# Reading an antibody interface with a bacterial HIT domain protein

The starting design is an antibody Fv directed at a bacterial HIT domain-containing protein. All structures and outcomes here are computed predictions, untested by experiment.

Target sequence: MTCIFCQILARELPGEILYEDEDLGVIRDVNPEAPVHLLIIPKRHFDSMNSLDEKTAQIAAKMFLAAKKMAEAHGIQSGYKVLINNGMGAGQQVRHLHMHLMGGWERRQGRR

Starting design: VH: EVQLQESGAELMKPGASVKISCKATGYNLANYWLEWIKQRPGHSLEWIGEILPKFGKTYYNEKVKGKVTFTADASSNTAYMQLSSLTSEDSAVYYCARFSKEGMYWGQGTTLTVSS VL: DIELTQSPATLSVTPGDSVSLSCRASQSVDDQLHWYQQKSHESPRLLIKYANKLLSGIPSRFSGSGSGTDFTLSINSVETEDFGVYFCQQRFSRVRTFGGGTKLDIK

Binder residues carry H: (heavy chain) or L: (light chain), and target residues have no prefix. Numbering runs sequentially along each chain, following no antibody scheme.

The Fv sits mostly on target loops. Its heavy chain covers the stretch from Arg11 to Ile17, while its light chain shares Arg11 and Glu12 and reaches Met1, Ala10, Glu20, Lys43 and Arg44. Each design is made from, and compared with, the best so far, called the incumbent.

## 1. H:p.Phe55Arg

H:Phe55, in CDR-H2, rests against Glu16. After H:p.Phe55Arg, how well does the Fv bind?

Prediction: Probably about as well as before, so the incumbent stays. Arginine keeps the contact and adds a salt bridge to Glu16. The cost of taking both charges partly out of water may cancel their attraction.

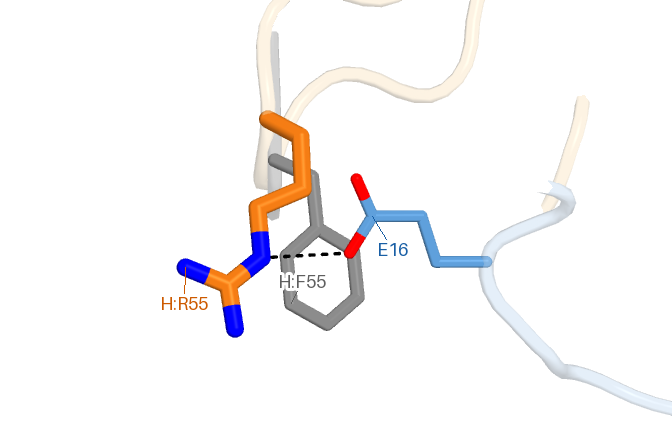
H:p.Phe55Arg beside Glu16, with the old side chain gray, the new one orange and the target blue. Throughout, dashed lines are the polar contacts of just the one model drawn; a bond that most other predictions lack is treated as absent in the text.

## 2. L:p.Lys49Asn

The framework residue L:Lys49 forms a salt bridge with Glu12. If you ordered the L:p.Lys49Asn variant, should you expect better or worse binding?

Prediction: Worse; computed binding drops, and the edit is discarded. Asparagine makes no lasting target contact. Short and neutral, it probably cannot replace the positive charge beside Glu12.

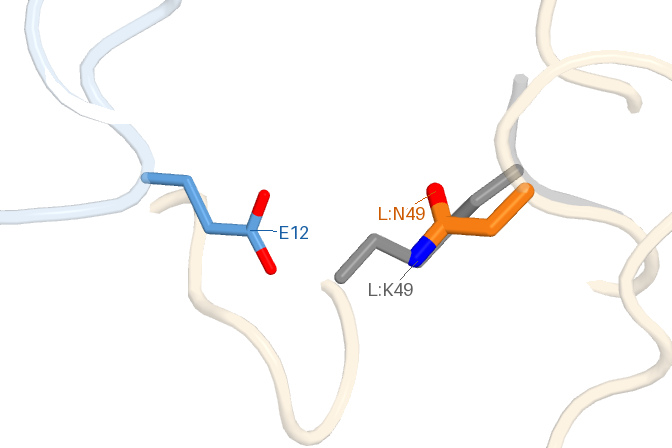
L:p.Lys49Asn with target Glu12.

## 3. H:p.Phe55His and L:p.Arg96Leu

H:Phe55 touches Glu16, and L:Arg96 in CDR-L3 lies against Arg11 despite their like charges. Would histidine and leucine, respectively, bind better or worse than the incumbent?

Prediction: Worse than the incumbent, so neither is kept. Histidine still meets Glu16, but leucine has no stable hold on the target. Losing the arginine's contact may outweigh any relief from repulsion, though the histidine could also contribute.

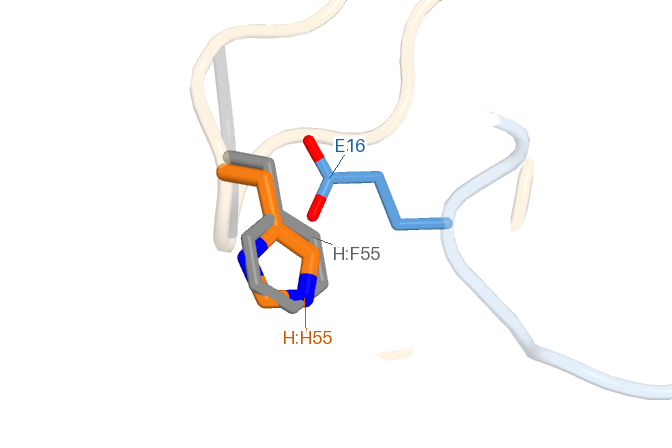
H:p.Phe55His with target Glu16.

## 4. H:p.Ser100Asn and L:p.Phe92Asp

H:Ser100 in CDR-H3 grazes Glu12. L:Phe92 in CDR-L3 lies along Lys43 and Arg44, its backbone hydrogen-bonded to Lys43. True or false: these edits would cost some binding.

Prediction: True, much of the modelled binding is lost, and the incumbent stands. Asparagine only brushes Arg11 and Glu12. Aspartate keeps the backbone bond but loses the ring's packing, and L:Asp30 parts from Arg44. This basic patch may value a broad surface over another charge, although neither edit is tested alone.

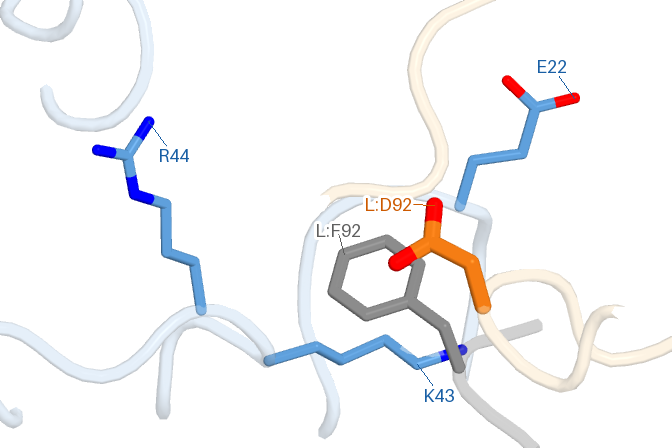
L:p.Phe92Asp with target Glu22, Lys43 and Arg44.

## 5. L:p.Tyr50Arg

L:Tyr50 in CDR-L2 contacts Met1 and Glu12 and hydrogen-bonds to the latter. True or false: L:p.Tyr50Arg makes the Fv a weaker binder.

Prediction: False; predicted binding barely shifts, and tyrosine stays. Arginine hardly reaches Glu12, and H:Lys101 loses its contact there. However, L:Lys49 settles against Glu12 and H:Lys57 bonds to the Leu18 backbone, which may compensate.

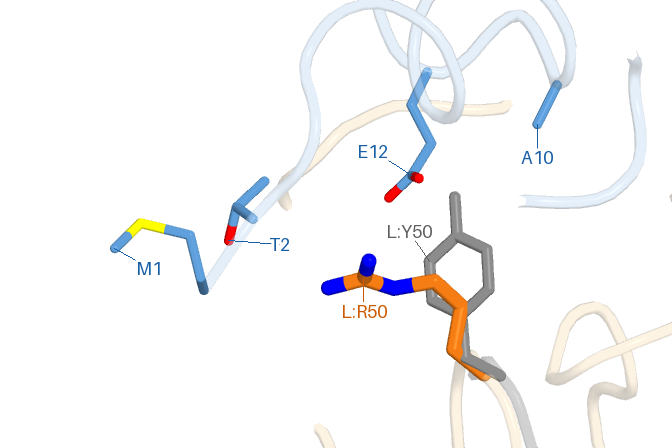
L:p.Tyr50Arg with target Met1, Thr2, Ala10 and Glu12.

## 6. H:p.Leu52Arg and L:p.Asp30Leu

H:Leu52 in CDR-H2 leans on Glu16, and L:Asp30 in CDR-L1 lies against Arg44 in a salt bridge. After both edits, how well does the Fv bind?

Prediction: Probably far less well, and both are dropped. The variant cannot be placed reliably on the target, so its contacts are unknown. Removing Arg44's charge partner and crowding CDR-H2 are both plausible causes.

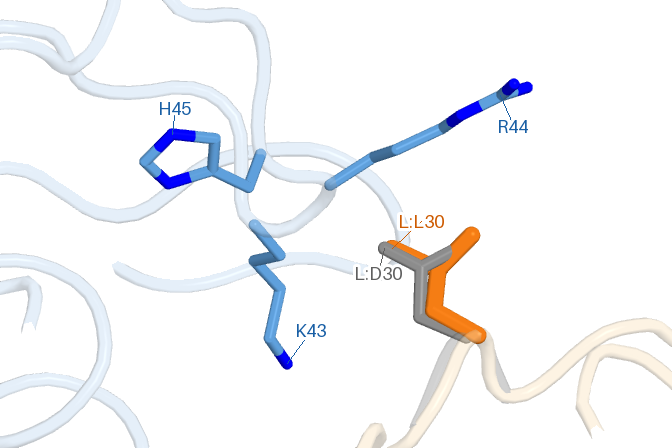
L:p.Asp30Leu, overlaid on the earlier design's pose, with target Lys43, Arg44 and His45.

## 7. H:p.Phe55Tyr and L:p.Lys53Glu

H:Phe55 meets Glu16, while L:Lys53 in CDR-L2 only skims Met1. Suppose you are considering ordering this variant: does it bind better or worse than the incumbent?

Prediction: Better; modelled binding improves, and both edits are carried forward. Tyrosine touches Glu16 as phenylalanine does, and glutamate hydrogen-bonds to the Met1 backbone. An acid plausibly suits the target's amino terminus, but the gain belongs to the pair.

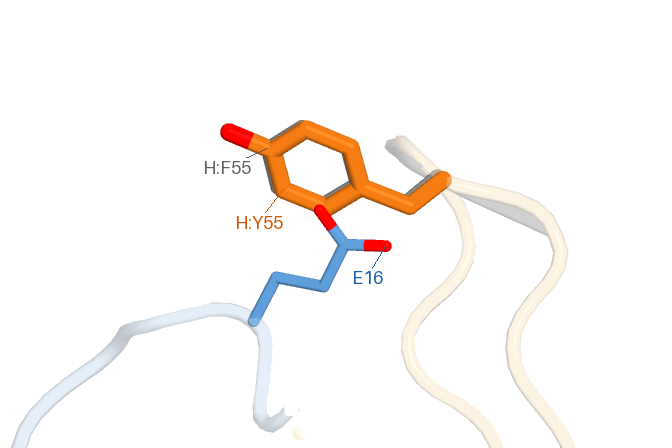
H:p.Phe55Tyr with target Glu16.

## 8. H:p.Trp33Tyr and L:p.Gln32Lys

H:Trp33 in CDR-H1 contacts Arg11 and Ile17 and bonds to the Gly15 backbone. L:Gln32 in CDR-L1 lightly brushes Cys6 and Ala10. Would this variant bind better or worse than the incumbent?

Prediction: Better, and it becomes the incumbent. Tyrosine keeps the packing and hydrogen-bonds to the Ile17 backbone instead, while lysine rests on Cys6. Elsewhere, H:Lys57 gains a salt bridge to Glu16, and Arg11 loses packing with H:Glu50 and L:Arg96 while nearing the like-charged L:Arg94. Either edit might improve the fit.

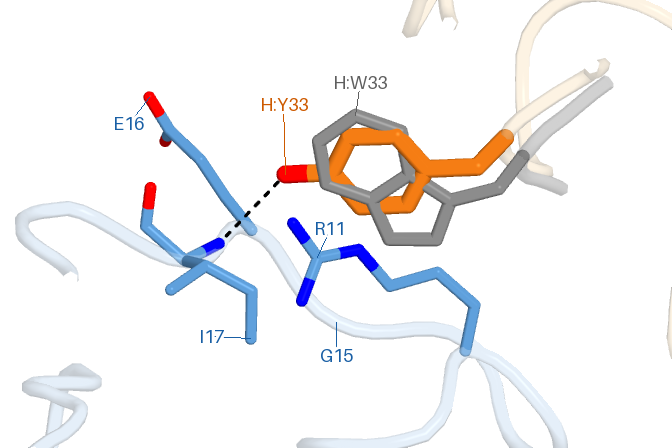
H:p.Trp33Tyr with target Arg11, Gly15, Glu16 and Ile17.

## 9. H:p.Glu50Thr and H:p.Phe99Trp

H:Glu50 in CDR-H2 forms a salt bridge with Arg11, close to the like-charged Glu20. H:Phe99 in CDR-H3 covers Ala10 and Glu12. True or false: these edits would sacrifice some binding.

Prediction: True, the expected loss is large, and neither is kept. Threonine gives up the salt bridge, and tryptophan retains only Glu12. H:Tyr33 shifts from Ile17 to Gly15, and H:Leu52 leaves Glu16. Lost charge pairing, added bulk or both may unsettle the heavy chain's grip.

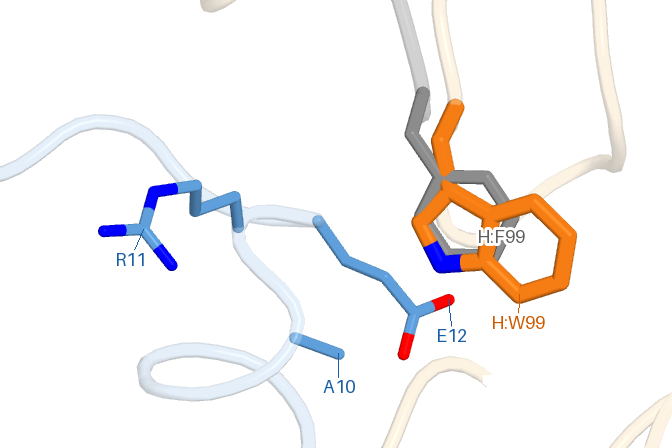
H:p.Phe99Trp with target Ala10, Arg11 and Glu12.

## 10. L:p.Lys49Arg and L:p.Phe92Trp

L:Lys49 pairs with Glu12, and L:Phe92 lies across Lys43 and Arg44. True or false: these edits make the Fv a weaker binder.

Prediction: False; computed binding hardly moves, and the incumbent remains. Arginine preserves the salt bridge, while tryptophan keeps phenylalanine's contacts and bonds to the Glu22 backbone. H:Tyr32 gains Leu13, but light-chain contacts with Met1, Cys6 and His45 are lost. Gains and losses seem to balance.

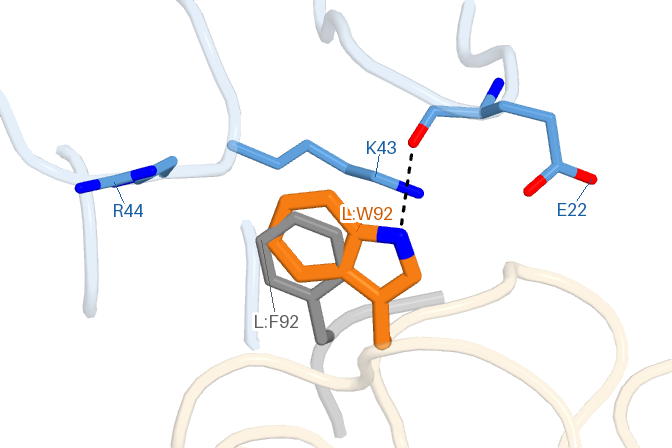
L:p.Phe92Trp with target Glu22, Lys43 and Arg44.

## 11. H:p.Lys57Leu and L:p.Tyr50Ser

H:Lys57 in CDR-H2 lies against Glu16 in a salt bridge and bonds to the Ile17 backbone. L:Tyr50 engages Met1 and Glu12. With both replaced, how well does the Fv bind?

Prediction: Probably much less well, so the incumbent holds. Both new side chains merely graze the target, and other light-chain contacts with Met1, Arg44 and His45 disappear. Design 5 tolerates losing the tyrosine, which casts suspicion on the lysine's removal, though serine may be a poorer substitute than arginine.

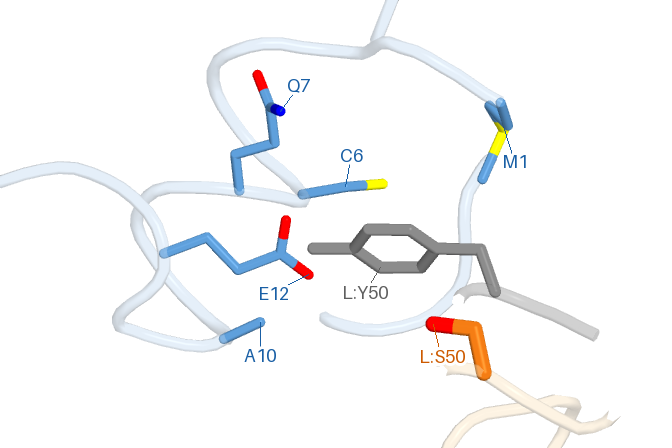
L:p.Tyr50Ser with target Met1, Cys6, Gln7, Ala10 and Glu12.

## 12. H:p.Glu50Asp and H:p.Ser100Asn

H:Glu50 pairs with Arg11, and H:Ser100 scarcely meets Glu12. Before ordering this variant, would you expect better or worse binding?

Prediction: Worse; modelled binding falls, and both edits are set aside. Aspartate makes no persistent contact, and asparagine stays marginal. L:Arg94 trades its Glu20 salt bridge for contact with Arg11, and packing on Ile17 and Glu12 thins. The shorter acid probably cannot reach Arg11, but asparagine, also present in design 4, may share the blame.

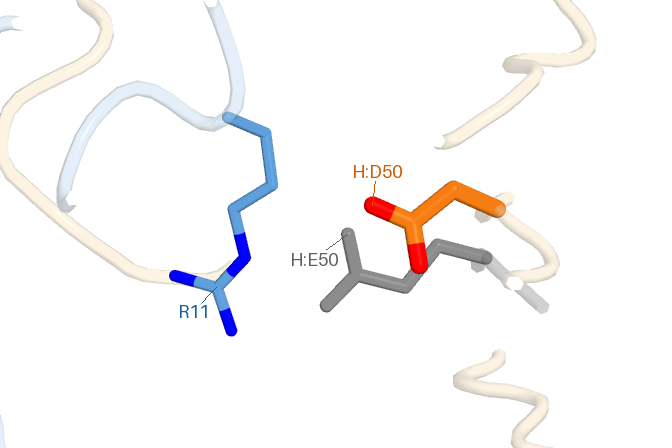
H:p.Glu50Asp with target Arg11.

## 13. H:p.Lys101Pro

In the incumbent, H:Lys101 of CDR-H3 rests against Glu12. Would the H:p.Lys101Pro variant bind better or worse?

Prediction: Better than the incumbent, which it replaces. Proline touches both Glu12 and Leu13. Its compact nonpolar ring probably suits the leucine and may also stiffen the binder's loop.

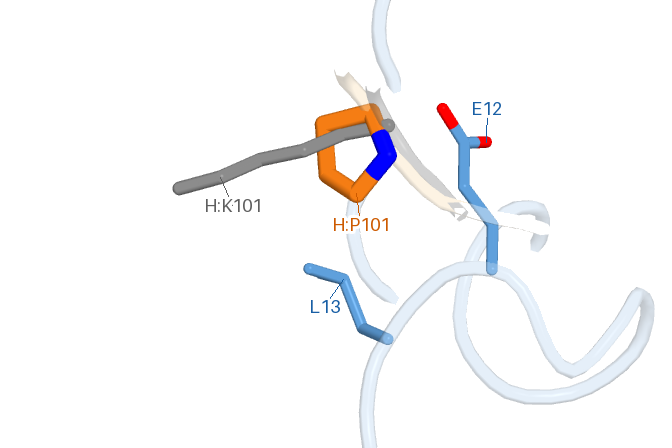
H:p.Lys101Pro with target Glu12 and Leu13.

## 14. H:p.Phe99Ser and L:p.Phe92Tyr

H:Phe99 contacts Ala10 and Glu12, and L:Phe92 contacts Lys43 and Arg44. True or false: these edits would cost the Fv some binding.

Prediction: True, binding is predicted to decline, and neither is kept. Tyrosine preserves the contacts at L:92, but serine loses Ala10. L:Arg96 also loses a hydrogen bond to the Ala10 backbone, while H:Tyr32 gains Leu13. The missing ring at H:99 is the likelier cause.

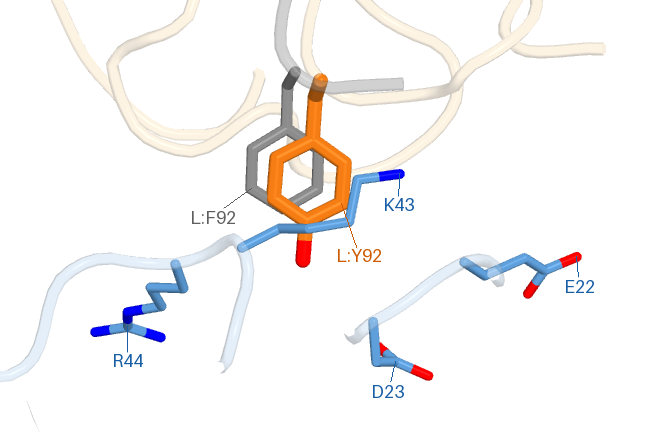
L:p.Phe92Tyr with target Glu22, Asp23, Lys43 and Arg44.

## 15. H:p.Tyr55Asp and H:p.Phe99Gln

H:Tyr55 lies against Glu16, and H:Phe99 against Ala10 and Glu12. True or false: these edits weaken the binder.

Prediction: True, it is expected to become weaker, and the incumbent stays. Aspartate puts a negative charge near Glu16. Glutamine touches Arg11 and Glu12 but not Ala10, and the L:Arg96 bond to Ala10 again disappears. Repulsion and lost packing may both contribute.

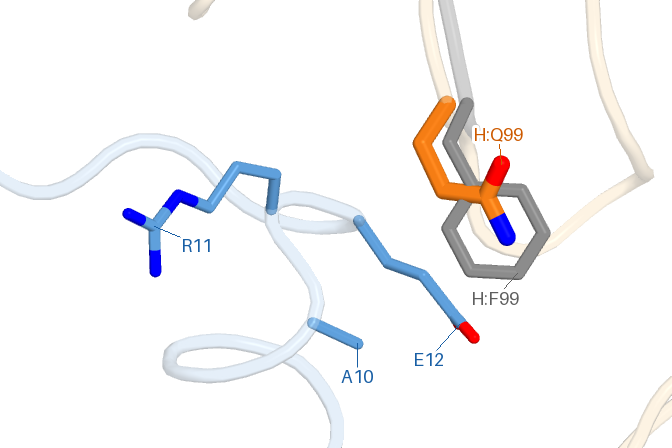
H:p.Phe99Gln with target Ala10, Arg11 and Glu12.

## 16. H:p.Tyr33Leu and L:p.Arg91Tyr

H:Tyr33 contacts Arg11 and Ile17, bonding to the Ile17 backbone. L:Arg91 in CDR-L3 bonds to the Ala10 backbone. After these edits, how well does the Fv bind?

Prediction: Probably far less well, and both are rejected. Leucine retains only Arg11, and tyrosine touches Ala10 without a hydrogen bond. H:Phe99 gains Arg11, while H:Glu50 nears the like-charged Glu20. The lost bonds to the target's backbone probably matter, though their shares cannot be separated.

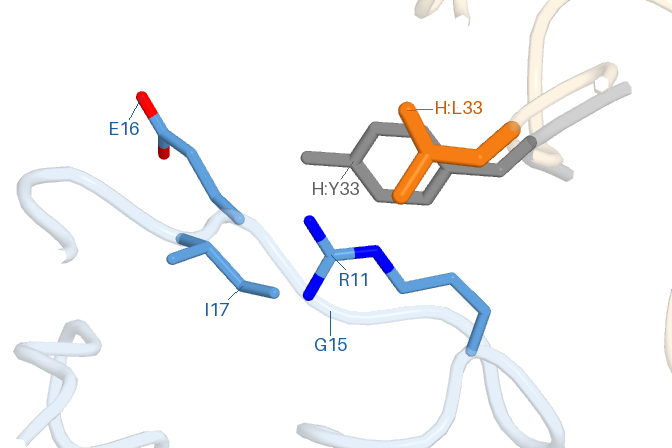
H:p.Tyr33Leu with target Arg11, Gly15, Glu16 and Ile17.

## What this target wants from a binder

Design 13 is the best overall, with a confidently modelled interface and predicted binding far better than the start. It carries H:p.Trp33Tyr, H:p.Phe55Tyr, H:p.Lys101Pro, L:p.Gln32Lys and L:p.Lys53Glu.

Final design: VH: EVQLQESGAELMKPGASVKISCKATGYNLANYYLEWIKQRPGHSLEWIGEILPKYGKTYYNEKVKGKVTFTADASSNTAYMQLSSLTSEDSAVYYCARFSPEGMYWGQGTTLTVSS VL: DIELTQSPATLSVTPGDSVSLSCRASQSVDDKLHWYQQKSHESPRLLIKYANELLSGIPSRFSGSGSGTDFTLSINSVETEDFGVYFCQQRFSRVRTFGGGTKLDIK

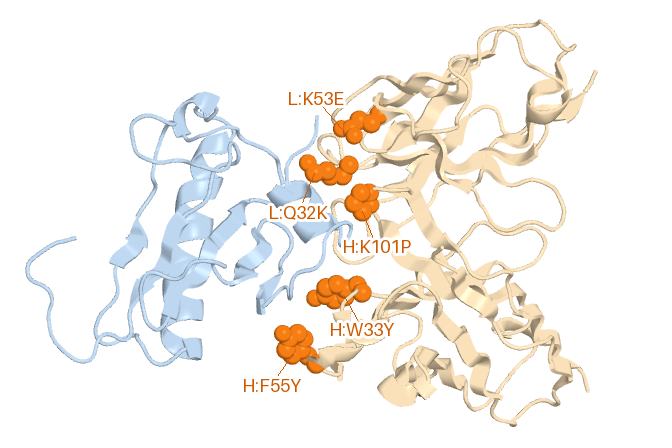
The final complex, with the target pale blue, the binder pale orange and side chains that differ from the start as orange spheres.

The predictions favor long, oppositely charged partners for the target's charged loop: H:Glu50 for Arg11, lysine or perhaps arginine at L:49 for Glu12, and H:Lys57 for Glu16. Of these positions, only L:49 is tested alone. They also favor side chains that hydrogen-bond to the target's backbone, as H:Tyr33 does at Ile17, L:Arg91 at Ala10 and L:Glu53 at Met1.

For packing, the clearest preference is proline at H:101, beside Leu13. Paired edits suggest phenylalanine at H:99 over Ala10, an aromatic ring at L:92 along Lys43 and Arg44, tyrosine at H:55 by Glu16 and lysine at L:32 by Cys6.

The predictions argue against shortening or neutralizing the salt-bridge partners, placing an acid at H:55 or L:92, and swapping polar contacts such as those of L:Asp30 and L:Arg96 for leucine. An added salt bridge or hydrogen bond does not by itself ensure better predicted binding.